User: Which surface of the target does this nanobody cover? The target is a bacterial protein with a Ner winged helix-turn-helix DNA-binding domain.

Target sequence: MSHQGMHPEDIKAAIRKRGVTLTELSVSLGYSEATVRNALIKPMPSVEPLIAKFIGKTLHEIWPDRWDKENIRIRPKTNRRKSKQSKTVRHCKK

Starting nanobody: EVQLVESGGGVVQPGGSLRLSCVASRISIKLGPVAWYRQTPGNQRDWLATIIGDDIRKYADSVKGRFTVSRDNAKNTVYLQMNSLRPEDTALYYCRDMMRSYWGQGTLVTVSS

This is the structural model for those sequences.
């Protein structure tokens, strides 16, 4: 079963519709002003649960590739069956 | 009419304690994100504490260990327990419903000898 999750712009909109800026949310969670914005750009496992709770969605609904249906963090695996790991800069060393 | 009403402010000596209440009418703030702020004349409102659900509580460094945010969902109320008060805690204190960005009218806390 495929779940799309939320696009970063939809997450921003969900926050902004409450009349709260990304900066205000960051500060109200005890972080620096850029933290919520950064969490929409890159994985931030400690911040993501707080954003999810704030907008009233589960972690799986927002980030299905990062959190499973039980809302447990999906751990990255060393998996040679998924050749996408070969994109590292290690190629420069042959 | 939707309102948040802060209460519990007053005059207290340094080292004293006060408990502020934020009661909502005509909306439920049960389990929702609610934050406390304070403001001194000529300054922006400073964030102090946030409660989300029953279990997430966040505090600004300036009040951590002295202030505790809590809630009573049956009374549609959020509290700010303020201990070890200092003169610099003198301010107008506001609660904010972060789900809808409603503010209360504020309650004045004065800490002086």
């Amino acid at each position: 079963m495929s779940h799309q999750g939320m696009h970063p712009e939809d997450i921003k909109a969900a926050i902004r519709k409450r009349g709260v800026t990304l900066t205000e949310l960051s500060v109200s969670l005890g972080y620096s002003e850029a933290t919520v914005r950064n969490a929409l750009i890159k994985p931030m496992p400690s911040v993501e649960p707080l954003i999810a709770k704030f907008i009233g969605k589960t972690l799986h609904e927002i980030w299905p590739d990062r959190w499973d249906k039980e809302n447990i963090r999906i751990r990255p695996k060393t998996n040679r069956r998924k050749s996408k790991q070969s994109k590292t800069v290690r190629h420069c060393k042959k | 009419e939707v309102q948040l009403v802060e209460s519990g402010g007053g005059v207290v000596q340094p080292g004293g304690s006060l408990r502020l209440s934020c009661v909502a009418s005509r909306i439920s703030i049960k389990l929702g994100p609610v934050a406390w702020y304070r403001q001194t004349p000529g300054n922006q409102r400073d964030w102090l504490a946030t409660i989300i659900g029953d279990d997430i509580r966040k505090y600004a460094d300036s009040v951590k260990g002295r202030f505790t945010v809590s809630r009573d969902n049956a009374k549609n109320t959020v509290y700010l327990q303020m201990n070890s008060l200092r003169p610099e805690d003198t301010a107008l204190y506001y609660c904010r419903d972060m789900m809808r960005s409603y503010w209360g009218q504020g309650t004045l806390v004065t800490v002086s000898s």

Reply: It covers a patch of helices and loops, including the target's Arg18 to Val20, Glu24, Val27 to Gly30, Leu50, Lys53 and Phe54. Numbering is sequential along each chain, with no antibody scheme. All structures and effects on binding here come from a computer model's assessment of the interface, not from measurement. Each step edits the reference, the best design so far.

User: What happens with glycine in place of Ser101, in the binder's CDR3?

Reply: It is predicted to impair binding. Serine packs against the target's Gly19 and hydrogen-bonds to its backbone. Glycine loses both, keeping only the backbone bond to the target's Arg18, so the small hydroxyl side chain seems useful.

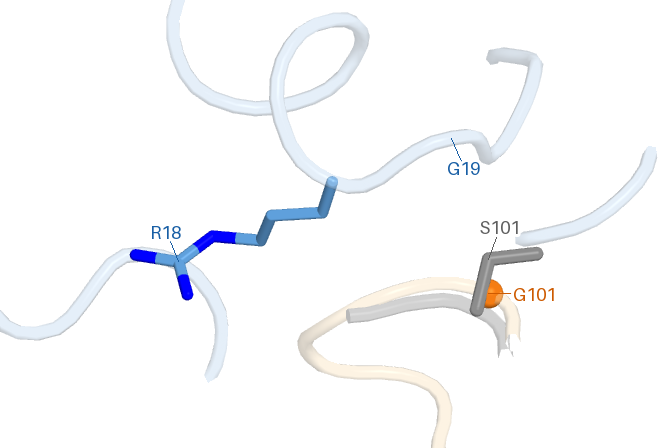
Glycine in place of Ser101 near Arg18 and Gly19, with the old side chain gray, the new one orange and target residues blue. Only one of the repeated predictions is pictured each time, with dashes for its possible hydrogen bonds; some don't hold up in repeat predictions, and the text doesn't count them.

User: And lysine in place of Arg96 with proline in place of Met99, both in CDR3?

Reply: The modelled interface deteriorates. Arg96 bonds to the target's Gly19 backbone and forms a salt bridge with its Glu24, while Met99 lies against its Arg18. The variant has no reliable pose, so neither edit can be singled out.

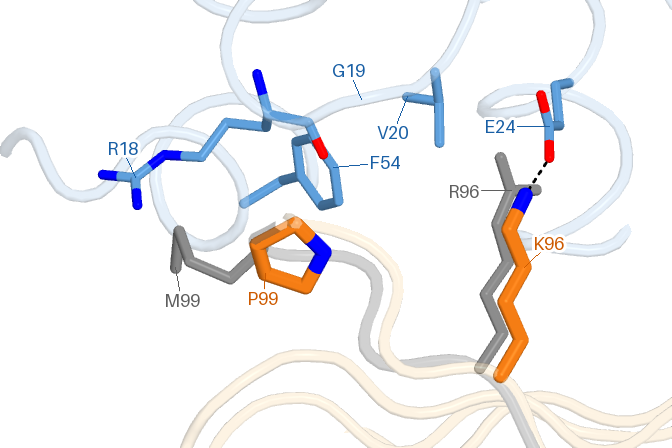
Lysine in place of Arg96 and proline in place of Met99, near the target's Arg18, Gly19 and Glu24.

User: What about proline in place of Thr50 in CDR2, plus aspartate in place of Arg100 in CDR3?

Reply: The pair is predicted to impair binding severely. Thr50 hydrogen-bonds to the target's Ser28 backbone, and Arg100 only grazes its Arg18. Proline has no hydroxyl for that bond, but with the new pose uncertain, either edit could be responsible.

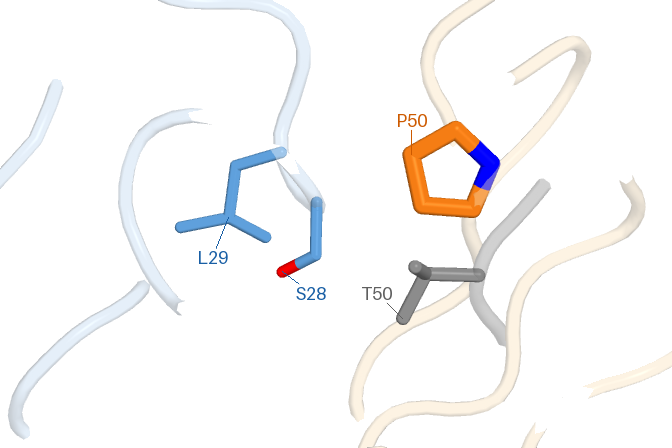
Proline in place of Thr50, near the target's Ser28 and Leu29.

User: Proline in place of Arg100, on its own?

Reply: The modelled interface worsens, and no dependable pose emerges. Arginine's faint contact with the target hardly explains this; proline may restrict the shape of CDR3.

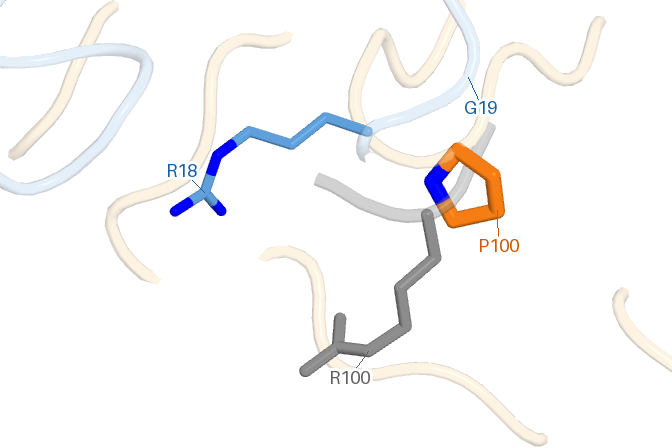
Proline in place of Arg100, near the target's Arg18 and Gly19.

User: How does valine in place of Lys58, in CDR2, fare?

Reply: It is predicted to impair binding. Lysine's long chain rests on the target's Leu29 and Leu50. Short, branched valine may lack the reach, though its pose is too uncertain to tell.

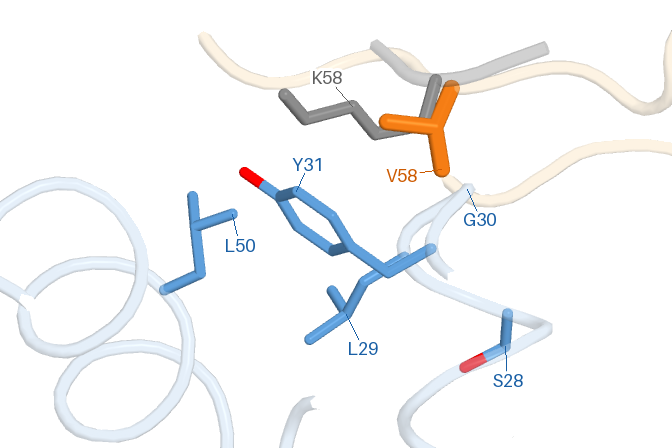
Valine in place of Lys58, near the target's Leu29 and Leu50.

User: In CDR1, what about glycine in place of Leu31 and isoleucine in place of Pro33?

Reply: The modelled interface improves, and this becomes the reference. Leu31 has no stable contact, whereas Gly31's backbone hydrogen-bonds to the target's Lys53. Ile33 keeps proline's packing on the target's Phe54 and also reaches Lys53. Elsewhere, the binder's Ile52 gains packing on the target's Leu29 and Leu50, and Met99 bonds to its Arg18, while Ile56's packing and Arg96's salt bridge are lost. The loops seem to resettle, and the credit cannot be divided.

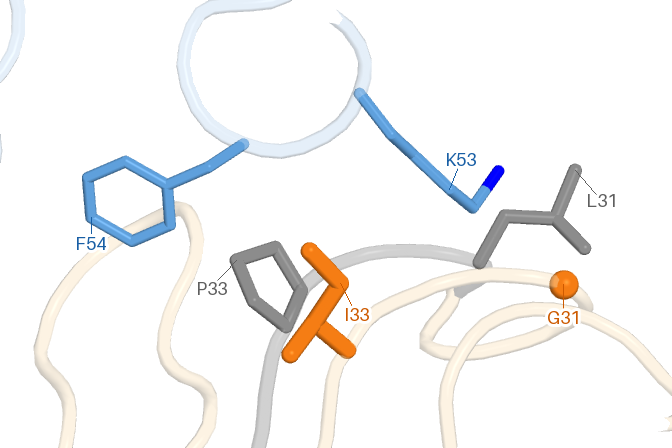
Glycine in place of Leu31 and isoleucine in place of Pro33, near the target's Lys53 and Phe54.

User: What does tryptophan in place of Arg100 do?

Reply: It is predicted to impair binding. Both side chains merely brush the target's Arg18, so the contacts offer no explanation.

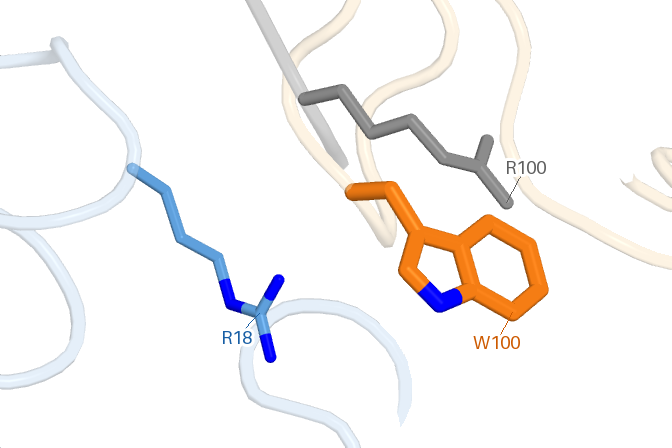
Tryptophan in place of Arg100, near the target's Arg18.

User: And serine in place of Thr50 with glycine in place of Arg96?

Reply: The modelled interface deteriorates sharply. The old residues bond to the target's backbone at Ser28 and Gly19, respectively, and the variant cannot be placed with confidence. Serine keeps a hydroxyl while glycine removes a whole side chain, making position 96 the likelier cause, though it is not isolated.

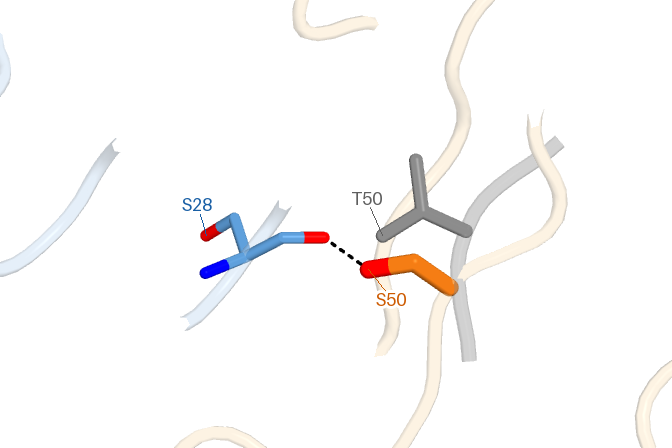
Serine in place of Thr50, near the target's Ser28.

User: Next is leucine in place of Gly53, in the binder's CDR2.

Reply: That is predicted to impair binding greatly. Glycine scarcely meets the target's Lys53; leucine packs against it, but the binder's Ile52 stops doing so. This exchange does not explain so large a drop.

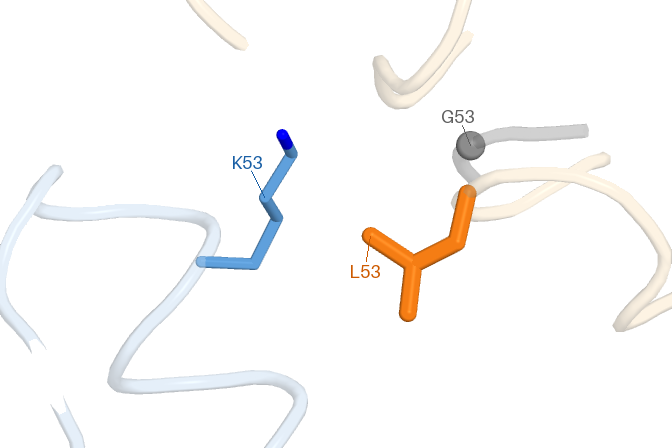
Leucine in place of Gly53, near the target's Lys53.

User: What about serine in place of Gly31 and arginine in place of Lys58?

Reply: Together they are predicted to improve binding, and both enter the reference. Ser31 keeps the backbone bond to the target's Lys53. Arg58 retains lysine's packing on the target's Leu29, adds a bond to that residue's backbone and covers Gly30. The binder's Ser101 also gains a bond to the target's Arg18 backbone. Arginine's guanidinium group suits exposed carbonyls and may drive the gain, but this step does not separate the edits.

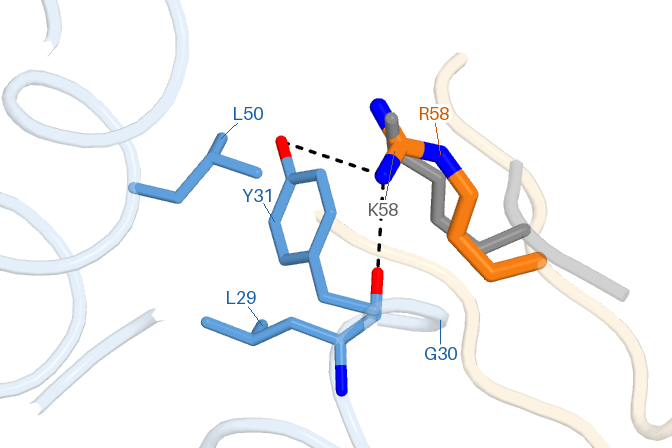
Arginine in place of Lys58, near the target's Leu29 and Gly30.

User: And leucine in place of Arg58?

Reply: The modelled interface deteriorates markedly. Leucine still touches the target's Leu29 but loses the backbone bond and Gly30, and the binder's Ile52 leaves Leu29. Arg96's salt bridge returns without compensating. Hydrophobic contact alone appears insufficient here.

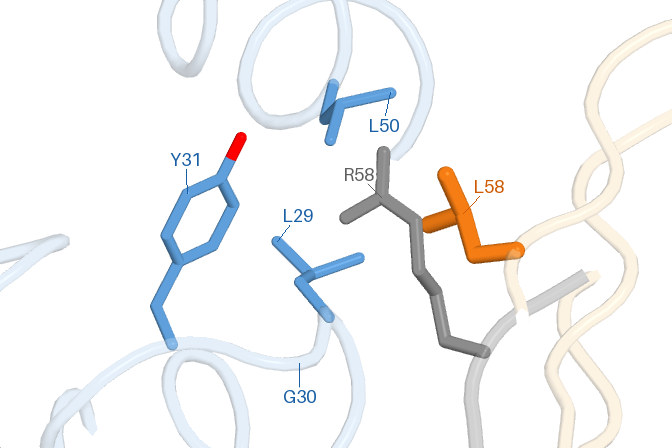
Leucine in place of Arg58, near the target's Leu29 and Gly30.

User: How about serine in place of Thr50 with proline in place of Gly53?

Reply: Predicted binding is essentially unchanged, so the reference stays. Serine preserves the bond to the target's Ser28, and proline packs on its Lys53. The binder's Asp54 and Arg96 gain salt bridges and Met98 reaches Ser28, but Ser31 and Ile33 let go of Lys53, and Ile52 leaves the target's Leu50. These shifts may cancel.

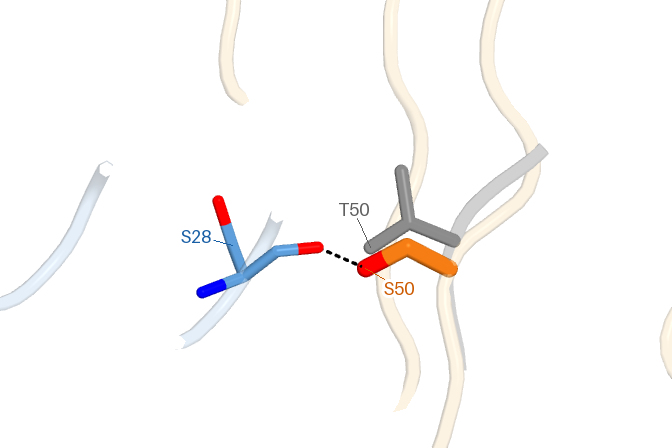
Serine in place of Thr50, near the target's Ser28.

User: Serine in place of both Gly53 and Arg58?

Reply: A large loss of binding is predicted. Ser53 finds no lasting contact, and Ser58 trades arginine's hold on the target's Leu29 and Gly30 for a bond to its Ser28 backbone. The binder's Trp47 and Ile52 also lose packing. Removing arginine could suffice, given the leucine result.

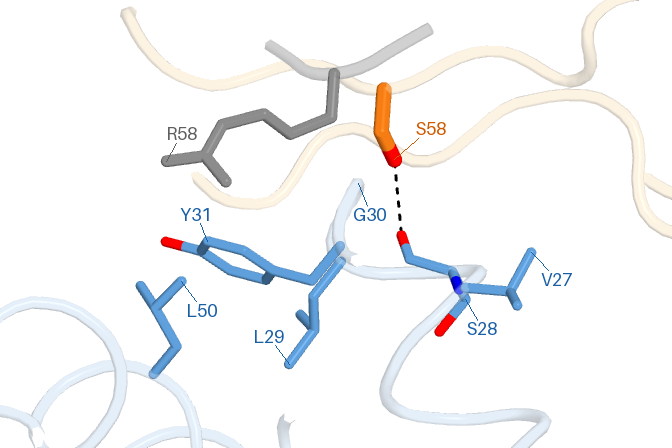
Serine in place of Arg58, near the target's Ser28, Leu29 and Gly30.

User: What of glutamine in place of Gly53, with leucine in place of Met98 in CDR3?

Reply: The modelled interface deteriorates badly. Glutamine makes no consistent contact, while leucine packs on the target's Phe54 as methionine does. The binder's Tyr37 gains a bond to the target's Ser28, but Arg96 loses its bond to Gly19. That loss may matter, though either edit could cause it.

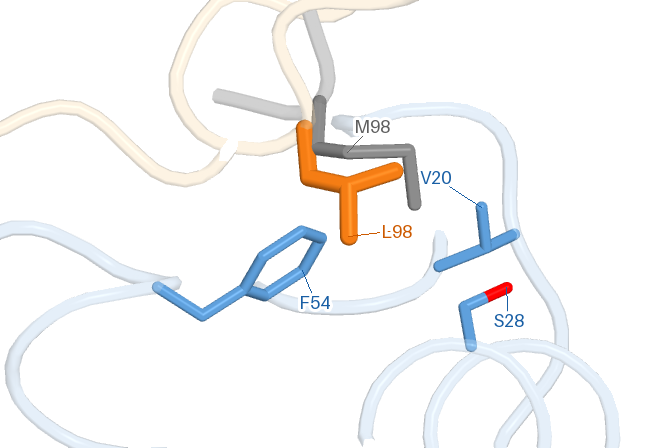
Leucine in place of Met98, near the target's Val20, Ser28 and Phe54.

User: And leucine in place of Gly32 in CDR1, with valine in place of Ile56 in CDR2?

Reply: They are predicted to impair binding substantially. The old residues skim the target's Lys53 and Leu50, respectively; the new ones hold no contact. Met98 gains the target's Ser28, but Ser31 loses its bond to Lys53 and Arg58 leaves Gly30, suggesting indirect damage.

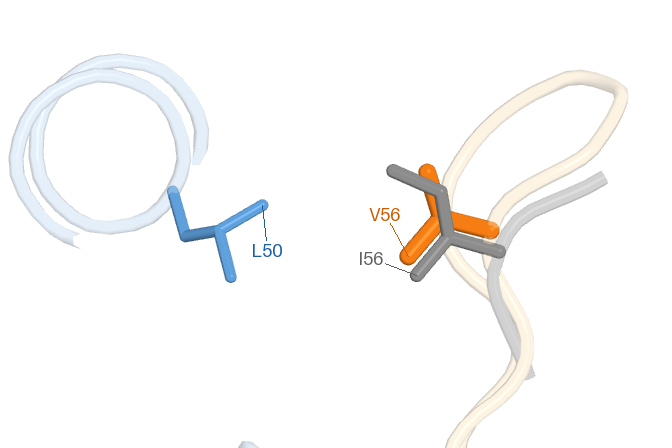
Valine in place of Ile56, near the target's Leu50.

User: What about phenylalanine in place of Ile56?

Reply: The modelled interface becomes far worse. The ring packs on the target's Leu50, which isoleucine only grazes, and Met98 reaches its Ser28. However, Arg58 and Arg96 lose their bonds to the target's backbone, and Arg58 leaves Gly30. The added bulk may shift the binder off these anchors.

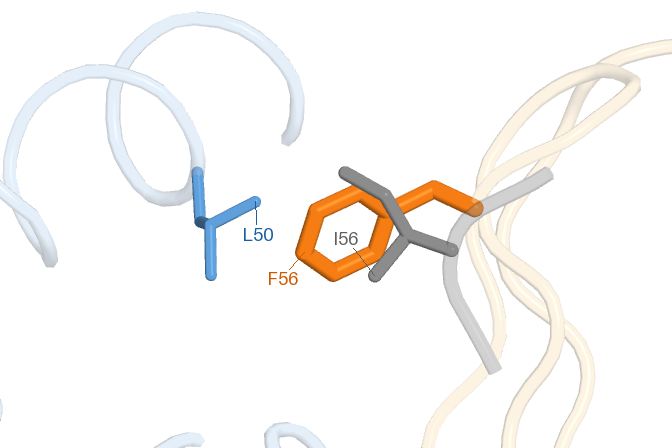
Phenylalanine in place of Ile56, near the target's Leu50.

User: And tyrosine in place of Gly53?

Reply: This is predicted to improve binding, giving a new reference. Where glycine hardly touches the target, tyrosine packs on its Leu50 and Lys53 and hydrogen-bonds to the backbone of Leu50 and Phe54. Arg96 regains its salt bridge, and Thr50 and Met98 pack on the target's Ser28, although Ser31, Ile33 and Ile52 give up contacts. A ring tipped with a hydroxyl seems to supply packing and bonding together, which the earlier replacements do not.

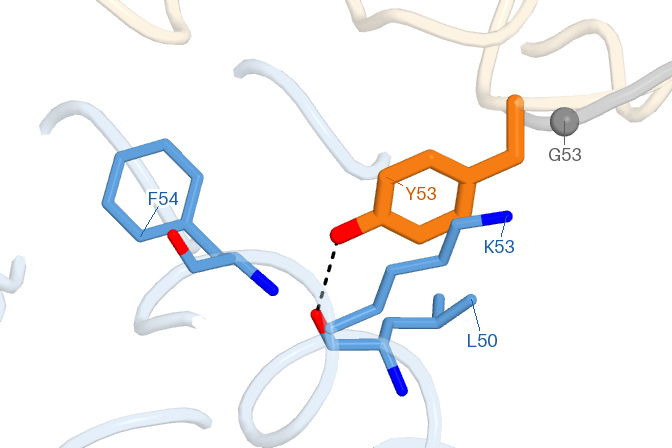
Tyrosine in place of Gly53, near the target's Leu50, Lys53 and Phe54.

User: What follows from glutamate in place of Tyr53 and tyrosine in place of Ser101?

Reply: The modelled interface deteriorates steeply. Glutamate forms a salt bridge with the target's Lys53 but forfeits the backbone bonds and Leu50 packing. Tyr101 leans on the target's Arg18, losing serine's hold on Gly19. Ser31, Ile33 and Ile52 recover contacts, while Arg96 loses its salt bridge and Met99 leaves the target's Phe54. Both edits remove backbone bonds, so both may contribute.

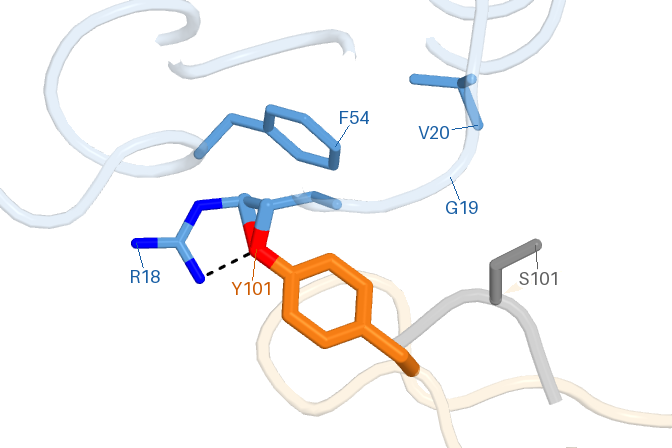
Tyrosine in place of Ser101, near the target's Arg18 and Gly19.

User: And tyrosine in place of Arg58?

Reply: It is predicted to impair binding heavily. The ring covers the target's Leu29 and Gly30 but misses arginine's backbone bond. The binder's Ile52 also leaves Leu29, and its Tyr53 loses hold of the target's Leu50. Again, packing alone seems a poor substitute.

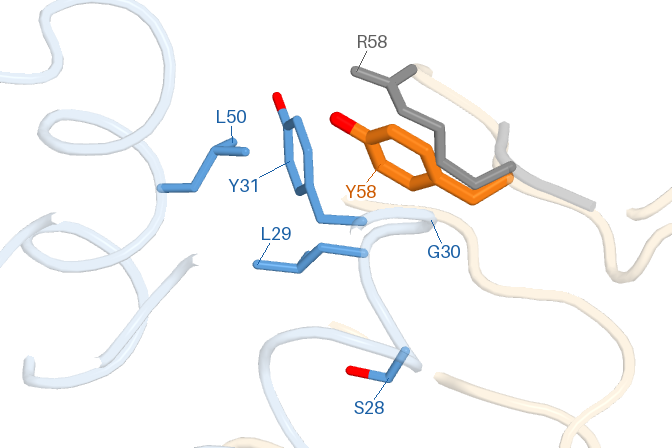
Tyrosine in place of Arg58, near the target's Leu29 and Gly30.

User: Which design is best overall, and what does this target want?

Reply: The best carries Ser31, Ile33, Tyr53 and Arg58. It has a confidently modelled interface and is predicted to bind far better than the start.

Final sequence: EVQLVESGGGVVQPGGSLRLSCVASRISIKSGIVAWYRQTPGNQRDWLATIIYDDIRRYADSVKGRFTVSRDNAKNTVYLQMNSLRPEDTALYYCRDMMRSYWGQGTLVTVSS

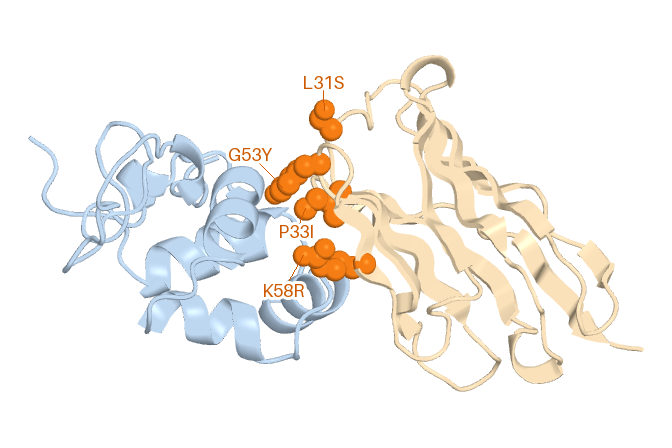
The whole final complex, with the target pale blue, the binder pale orange and the side chains that differ from the start as orange spheres.

The predictions favor side chains that hydrogen-bond to the target's backbone, often while packing beside it. On the binder, that means tyrosine at 53 for the target's Leu50 and Phe54, arginine at 58 for Leu29, a small hydroxyl at 50 for Ser28, serine at 101 for Gly19, and arginine at 96 for Gly19 and the charged Glu24. Hydrophobic residues complete the interface: the binder's Ile33 and Met99 on the target's Phe54, Ile52 on Leu29, Met98 on Val20, and framework Trp47 on Val27, Ser28 and Gly30.

They disfavor valine, leucine or tyrosine at binder position 58, leucine at 53, phenylalanine at 56, glycine at 101, and proline or tryptophan at 100. Above all, they argue against gaining packing at the expense of an existing hydrogen bond to the target's backbone.